# Reading a minibinder's interface with a Rossellomorea NUDIX hydrolase

The target, a NUDIX hydrolase from Rossellomorea: MKRYNLIVIFNEAMDRVLLCRRRKDPYQGLSNFIGGKIEEGESGQAAAYREMEEESGLTGEDVSLFHLMDLTYHLSGFDLEVYAGRCMRDVDVHGEENELYWSPLDVDFTDQTHYAGEGSLGHILAHAALYKSLFFQETMEVK

The starting minibinder, 63 residues long: MEKLKEVLERILPKGWELVKVIEVKELSDEEVEYKAEFIASDEDGKVVPDITQIARPYKKLLN

In silico complex, binder last:
């Protein structure tokens, strides 16, 4: 089973999400979350932080990632581990191989002429919205 | 569970359907793991079971 990850990064205001426009197949020309292969012997958490830094320059100093969900594509034969986080401050992002941009959330992610994943981007974002308050949990939280 | 199914159905994008919740497992006092099967349709509207989802929502989000 091939293992890949996706890293869902919201801006500080939680009104945009980091996407990349693919330069290579699969999905050449389509937008997706950043991510890549999980290497043999690498933990999912380590892979998520590595891919985030490699593809965007963001580190654990900029974003705390948590494991949001897993997807298994049985017919295609791969696992997809999804990590999510929120930027603690405004940080410039620059992709070397792919064009990075901050996408608004109110777009039609099922539009296969613009987005990879057959609607999974929107599904993942809707799932992340269930945890939206957790992205803002602070040291000042009061019971 | 019924509450989990309601939450999952509320967040589905168009072209996706929840087929069933396969299992629910308590991981801790704060985390629940579930496994659910979805159908994702292509642009022609054809649906094929292809996706198993495993997620770990905090219990307080399910109450």
């Amino acid at each position: 089973m091939k293992r890949y990850n996706l890293i869902v990064i919201f801006n500080e205001a939680m009104d945009r999400v980091l996407l990349c426009r693919r330069r290579k197949d699969p999905y050449q020309g389509l937008s997706n979350f950043i991510g890549g292969k999980i290497e043999e012997g690498e933990s999912g958490q380590a892979a998520a932080y590595r891919e985030m830094e490699e593809e965007s320059g963001l580190t654990g100093e900029d974003v705390s990632l948590f494991h949001l969900m897993d997807l298994t594509y049985h017919l295609s034969g791969f696992d997809l581990e999804v990590y999510a986080g929120r930027c603690m401050r405004d940080v410039d992002v620059h992709g070397e191989e792919n064009e990075l941009y901050w996408s608004p959330l109110d777009v039609d992610f099922t539009d296969q002429t613009h987005y990879a994943g057959e609607g999974s981007l929107g599904h993942i974002l809707a799932h992340a919205a269930l945890y939206k308050s957790l992205f803002f949990q602070e040291t000042m939280e009061v019971k | 569970m019924e509450k989990l199914k309601e939450v999952l159905e509320r967040i589905l994008p168009k072209g996706w359907e929840l087929v069933k919740v396969i299992e629910v497992k308590e991981l801790s006092d704060e985390e629940v793991e579930y496994k659910a099967e979805f159908i994702a349709s292509d642009e022609d509207g054809k649906v094929v079971p292809d996706i198993t989802q495993i997620a770990r929502p905090y219990k307080k989000l399910l109450n």

The site has two main parts. A target strand running from His67 to Tyr73, continued by His74, pairs backbone to backbone with the binder's third strand. Beside it lies a largely helical surface, where target His123, Ala126, His127 and Leu130 meet side chains from the binder's helix, strands and loops.

All structures and binding effects described here are computed, and only experiments could confirm them. Each variant is compared with the parent sequence, the best design up to that point, and every mutation is in the binder.

## 1. Asparagine in place of Gln53

Gln53, on the third strand, lies against target Met69, Leu71 and His123, and hydrogen-bonds to that histidine. Does it matter if the side chain is one carbon shorter?

Prediction: Predicted binding is essentially unchanged. Asn53 gives up target Met69 but still touches Leu71 and bonds to His123, so the extra reach seems dispensable. The parent sequence stays.

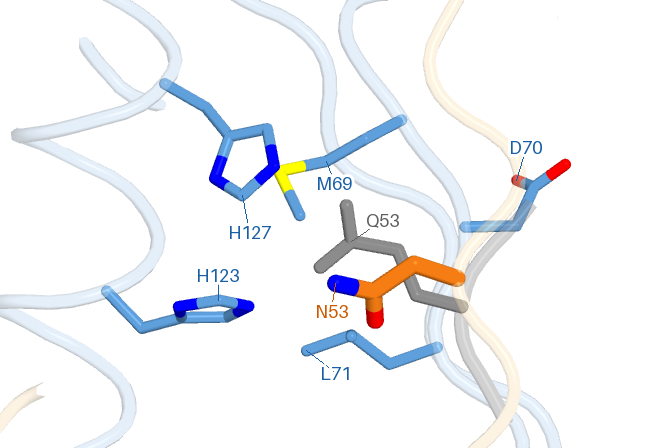
Asparagine (new, orange) in place of Gln53 (old, gray), with target residues including Met69, Leu71 and His123 in blue. In every panel, a dashed line is a polar contact in that particular model; the description keeps to bonds found in a majority of the models.

## 2. Alanine in place of Gln53

What if the same glutamine loses its amide altogether, and with it the means of bonding to target His123?

Prediction: The variant ranks about the same and is not kept. Ala53 only grazes target Met69, Asp70 and Leu71. Perhaps the hydrogen bond earns little more than it costs to strip water from the amide.

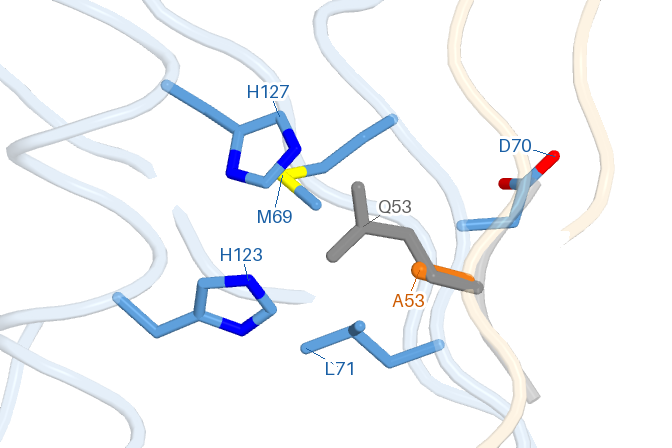
Alanine in place of Gln53, shown with target Met69, Asp70, Leu71 and His123.

## 3. Threonine in place of Ile54

Ile54, on the third strand, pairs through its backbone with target Asp70. How does a similarly branched but polar residue fare?

Prediction: Predicted affinity holds level, and isoleucine stays. Thr54 makes the same backbone bond, which suggests that the main chain does the work here.

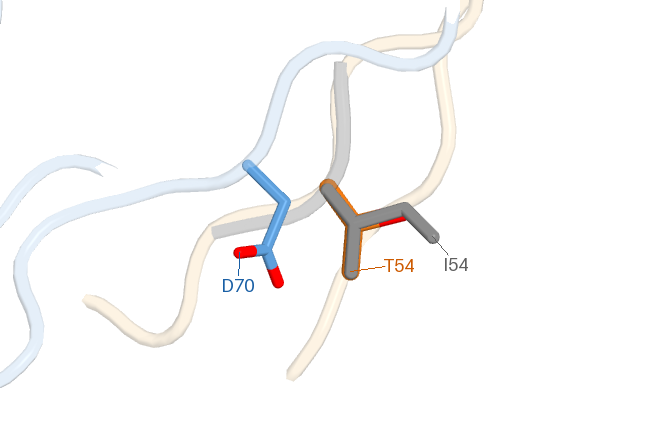
Threonine in place of Ile54, beside target Asp70.

## 4. Leucine in place of Trp16

Trp16, on the first strand, covers target Gly119, Ser120 and His123 and hydrogen-bonds to the backbone of Glu118. Can a smaller hydrophobic residue do this job?

Prediction: This variant is a poorer predicted binder and is dropped. It cannot be placed reliably on the target, so its contacts are unknown. Leucine has neither the flat face nor the NH donor of an indole, and either loss could matter.

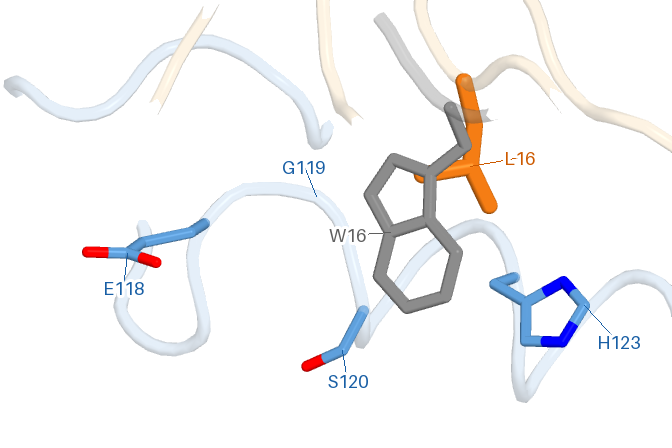
The site of leucine in place of Trp16, with target Glu118, Gly119, Ser120 and His123.

## 5. Glutamate in place of Tyr58

Tyr58, in the loop after the third strand, rests on target Leu134. What comes of trading its aromatic ring for a carboxylate?

Prediction: Predicted affinity is far higher, and this variant becomes the parent sequence. Glu58 hydrogen-bonds to both the side chain and backbone of target Ser133, lies against Tyr131 and makes a main-chain bond with Leu130. Elsewhere, binder Val48, Pro49 and Pro57 pick up target Glu118, Tyr73 and Leu130, respectively. A carboxylate readily accepts bonds from hydroxyl and NH groups, which probably anchors the loop more precisely than the ring does.

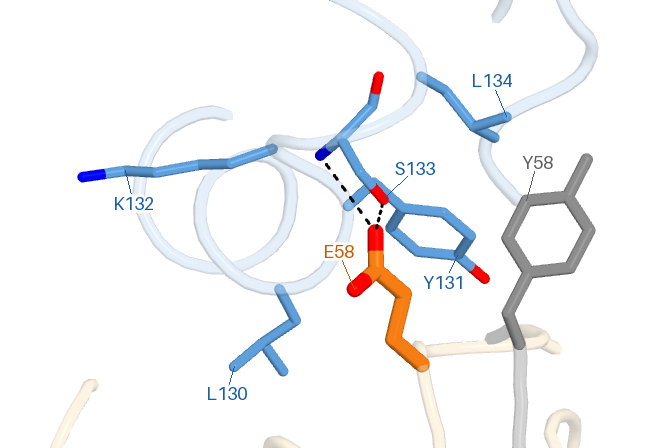
Glutamate in place of Tyr58, with the target stretch from Leu130 to Leu134.

## 6. Glutamine in place of Leu12

Leu12, in the loop after the first helix, only brushes target His123. Is such a position free to turn polar?

Prediction: The variant ranks worse, so leucine stays. Gln12 has no lasting target contact. Binder Gln53 gains a bond to target His127, while binder Val48 and Pro49 lose target Glu118 and Tyr73. Leucine may support the binder's own fold, though the contacts do not settle this.

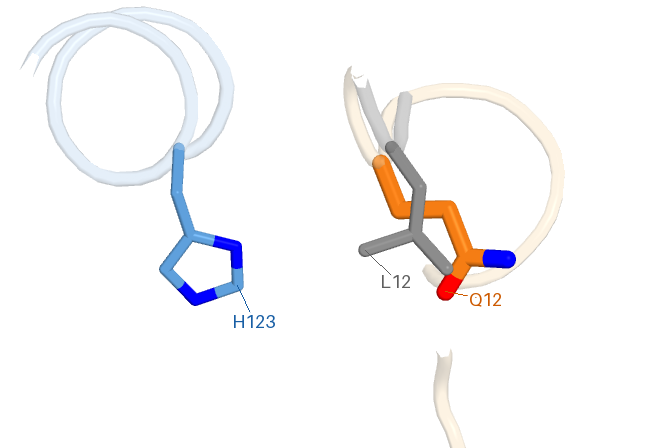
Glutamine in place of Leu12, shown with target His123.

## 7. Arginine in place of Trp16

In this parent sequence, Trp16 still lies over target Gly119, Ser120 and His123. With target Glu118 nearby, would a positive charge serve?

Prediction: Predicted binding is reduced, and tryptophan stays. Arg16 makes only glancing contact with target Tyr73 and Glu118, and no salt bridge forms. The binder shifts, its Leu8 reaching target His127 and its Ile11 reaching Gly122, while several third-strand contacts lapse. Together with the leucine result, this suggests that the patch prefers a broad ring.

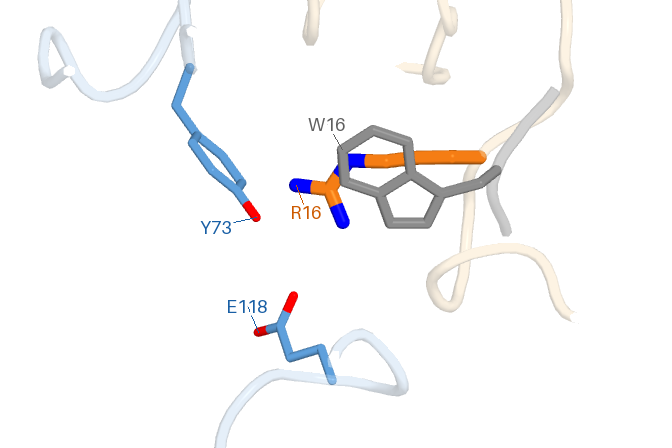
Arginine in place of Trp16, with the old binder overlaid on the new pose near target Tyr73 and Glu118.

## 8. Glutamine in place of Pro57

Pro57, next to Glu58 in the binder's loop, presses on target Leu130 and Tyr131. What does a flexible, hydrogen-bonding residue do here?

Prediction: The variant is inferior by the score and is set aside. Gln57 bonds to target His127 and keeps Leu130, but leaves Tyr131. Among other rearrangements, binder Glu31 bonds to that tyrosine, while binder Trp16 and Phe38 lose target Gly119 and His123, respectively. Proline's rigidity may be worth more than the added bonds.

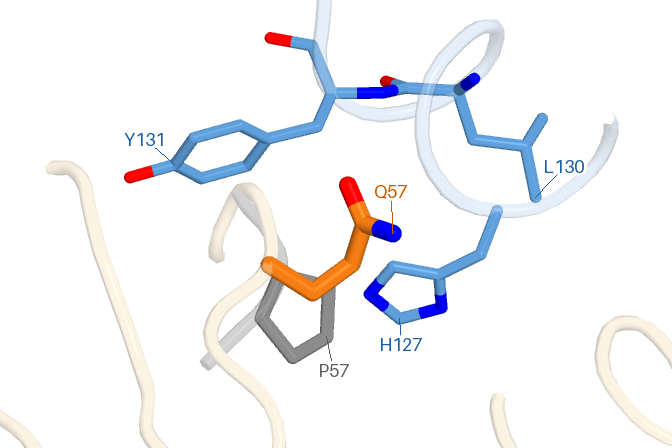
Glutamine in place of Pro57, with target His127, Leu130 and Tyr131.

## 9. Leucine in place of Gln53

Gln53 now touches target Met69 and His123 and bonds to the latter. Given the asparagine and alanine results, what should we expect of leucine?

Prediction: This is a far poorer predicted binder, with no dependable placement on the target, and it is discarded. Losing the bond is unlikely to be the whole reason, since alanine, in the earlier parent sequence, loses it too. A branched nonpolar group may crowd the target histidines or bury them without a polar partner.

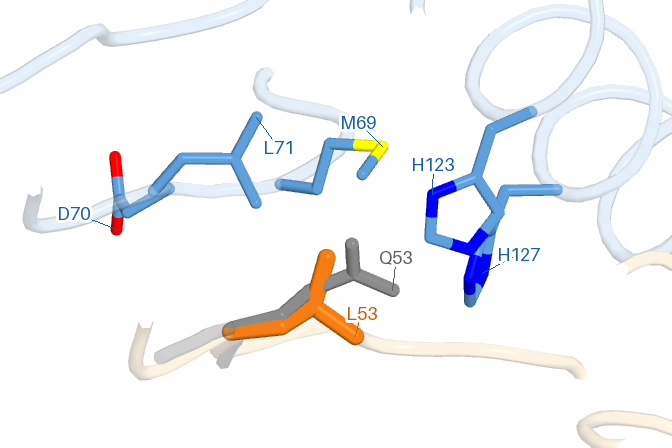
The site of leucine in place of Gln53, with target Met69, Leu71, His123 and His127.

## 10. Tyrosine in place of Arg56

Loop residue Arg56 forms a salt bridge with target Asp70 in the starting design, but here its contact is a bond from its backbone to target Tyr131. Can an aromatic side chain take over?

Prediction: Predicted affinity is far lower, and arginine stays. Tyr56 keeps the backbone bond, touches target His67 and hydrogen-bonds to Asp70. However, binder Pro57 and Glu58 both lose their hold on target Leu130. Accommodating the ring seems to pull the loop off its anchor.

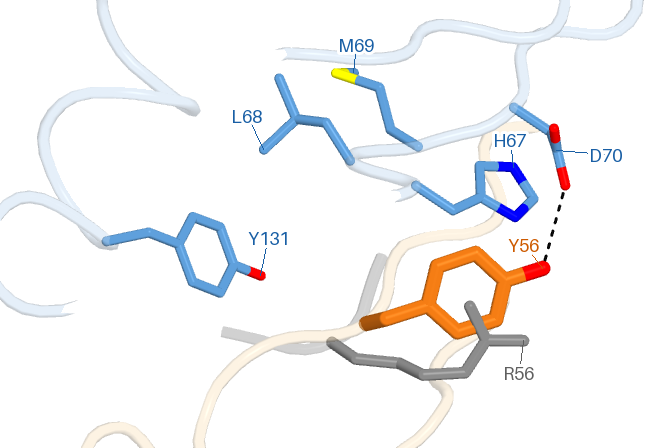
Tyrosine in place of Arg56, with target His67, Asp70 and Tyr131.

## 11. Leucine in place of Ile54

Ile54 still meets target Asp70 backbone to backbone. Does moving the branch point of its side chain make a difference?

Prediction: The two rank about equally, so the parent sequence stands. Leu54 preserves the pairing, while binder Gln53 trades packing against target His123 for a bond to His127. As with threonine, the side chain appears secondary.

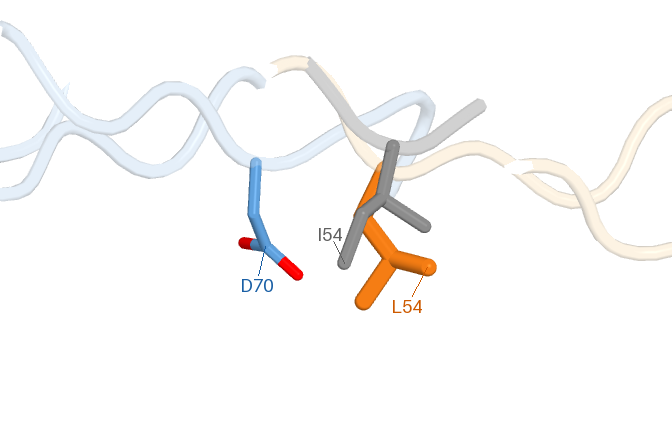
Leucine in place of Ile54, beside target Asp70.

## 12. Valine in place of Pro13

Pro13, in the loop after the first helix, touches target His123. What happens when its ring gives way to a small branched side chain?

Prediction: Predicted binding is improved, and Val13 joins Glu58 in the parent sequence. Valine keeps target His123 and adds Thr110 and Gly122, and binder Lys14 also settles against Thr110. Fuller coverage of the surface by the glycine plausibly outweighs the contacts lost at binder positions 48 to 50.

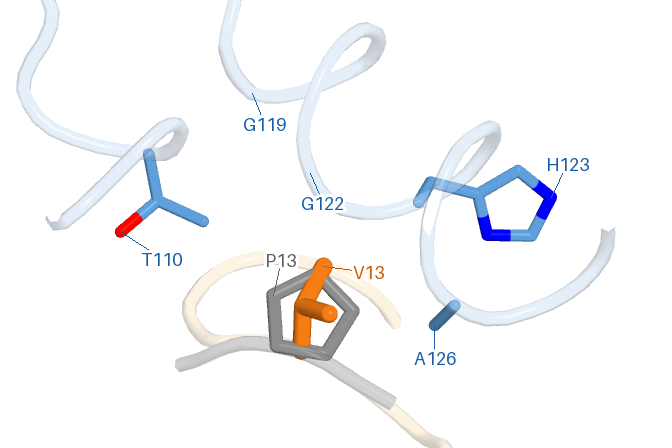
Valine in place of Pro13, with target Thr110, Gly122 and His123.

## 13. Serine in place of Ala55

Ala55 ends the third strand and sits against target Met69. Is an added hydroxyl welcome?

Prediction: The variant ranks worse, and alanine remains. Ser55 hydrogen-bonds to target Tyr131 but no longer packs against Met69. The small nonpolar contact is apparently the more valuable one.

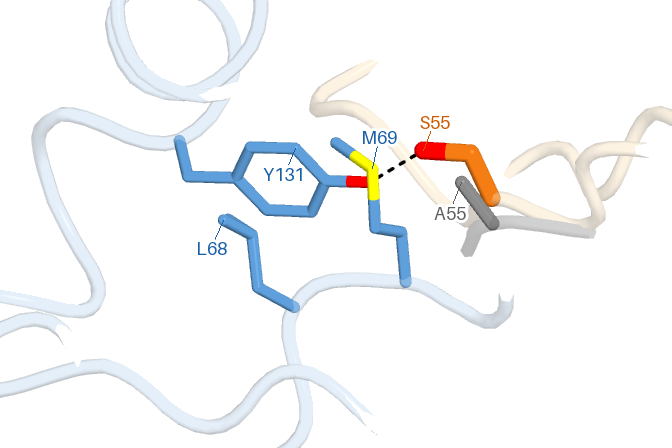
Serine in place of Ala55, with target Leu68, Met69 and Tyr131.

## 14. Tryptophan in place of Pro57

In the current parent sequence, Pro57 leans on target Tyr131. How does a much larger ring fare in this loop?

Prediction: Predicted affinity is lower, so proline is retained. Trp57 touches target Leu130 and Tyr131 and bonds to the tyrosine, so the contacts alone do not explain the result. As with glutamine, the cost may lie in loosening the backbone.

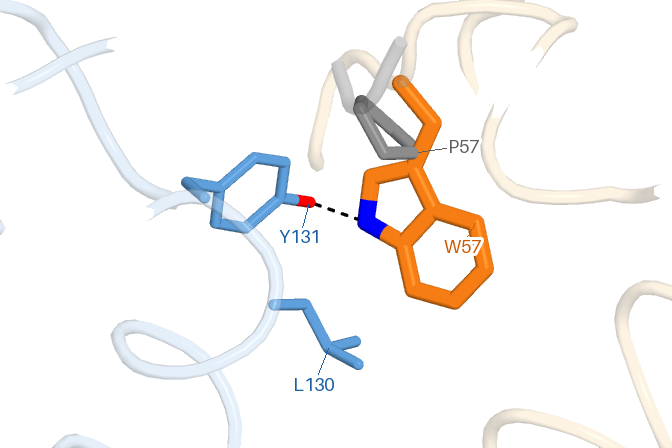
Tryptophan in place of Pro57, with target Leu130 and Tyr131.

## 15. Glutamine in place of Ala55

Ala55 offers target Met69 just a methyl group. What about a side chain long enough both to pack and to hydrogen-bond?

Prediction: The variant is far inferior by the score and is not carried forward. Gln55 keeps target Met69, lies against Tyr131 and bonds to His127 and Tyr131. These gains may hide crowding or the cost of burying a polar group, and the latter would also fit serine.

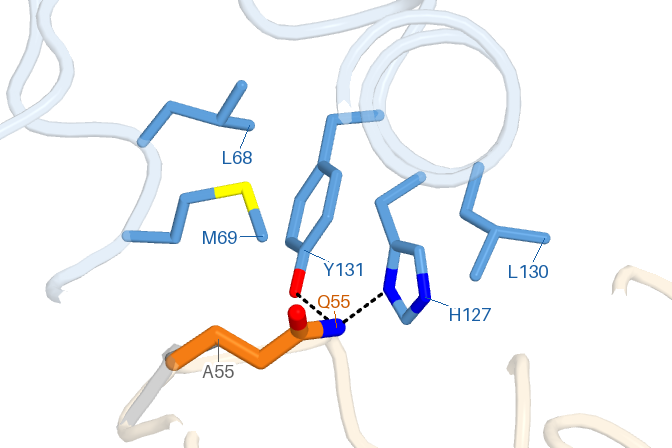
Glutamine in place of Ala55, with target Met69, His127 and Tyr131.

## 16. Isoleucine in place of Pro49

Pro49, early in the third strand, touches target Leu75. What follows from putting a branched hydrophobic residue here?

Prediction: This is a better predicted binder, and it becomes the parent sequence. Ile49 lies against target Tyr73 and Glu118 instead. Binder Tyr34 and Phe38 engage target His127, and binder Glu43 is no longer near the like charge of target Asp111. Isoleucine's preference for strands and its new packing may together seat the binder better.

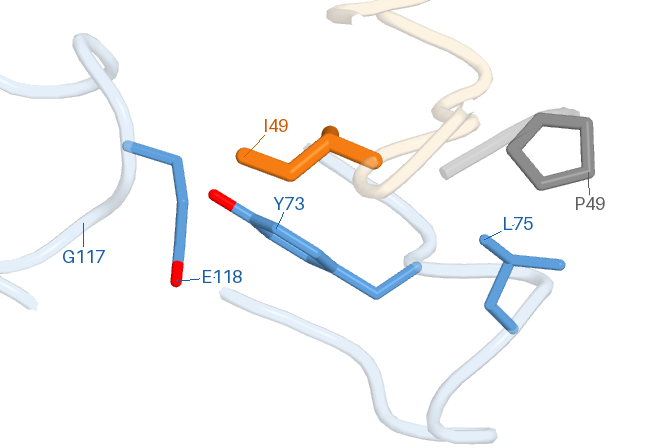
Isoleucine in place of Pro49, with the old binder overlaid on the new pose near target Tyr73, Leu75 and Glu118.

## What this target wants from a binder

The best design overall carries Val13, Ile49 and Glu58, and its sequence is: MEKLKEVLERILVKGWELVKVIEVKELSDEEVEYKAEFIASDEDGKVVIDITQIARPEKKLLN

It ranks far better than the start, and its interface is modelled with confidence.

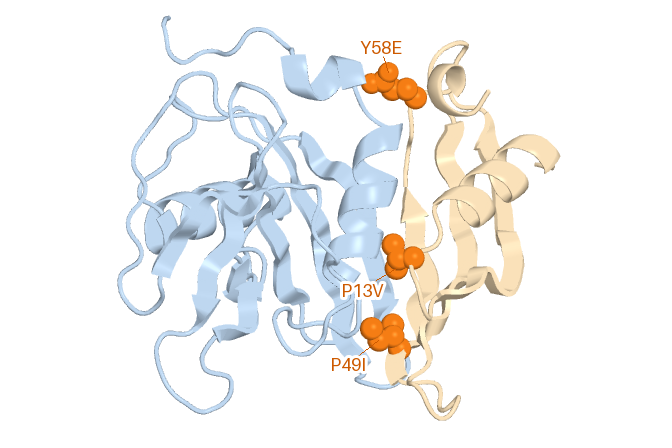
The final complex, with the target pale blue, the binder pale orange and the side chains that differ from the start as orange spheres.

The predictions favor a binder strand whose positions 50, 52 and 54 pair with the backbone of target His74, Thr72 and Asp70. Position 54 accepts isoleucine, leucine or threonine, while position 49 does better with isoleucine than with proline.

Against the target's helical surface, they favor nonpolar side chains: binder Val7, Ile11, Val13, Phe38 and Leu61, along with the broad ring of Trp16. Of these, only positions 13 and 16 are probed directly. The largest predicted gain comes from binder Glu58, a hydrogen-bond acceptor for target Ser133, with Arg56 and Pro57 preferred beside it in the binder's loop.

The predictions disfavor leucine or arginine at binder position 16, glutamine at 12, serine or glutamine at 55, tyrosine at 56, and glutamine or tryptophan at 57. Position 53 tolerates an amide or alanine, but not leucine. At positions 55 to 57, every mutation tried adds a hydrogen bond yet lowers predicted affinity, so a new bond should be weighed against the packing and loop shape it may disturb.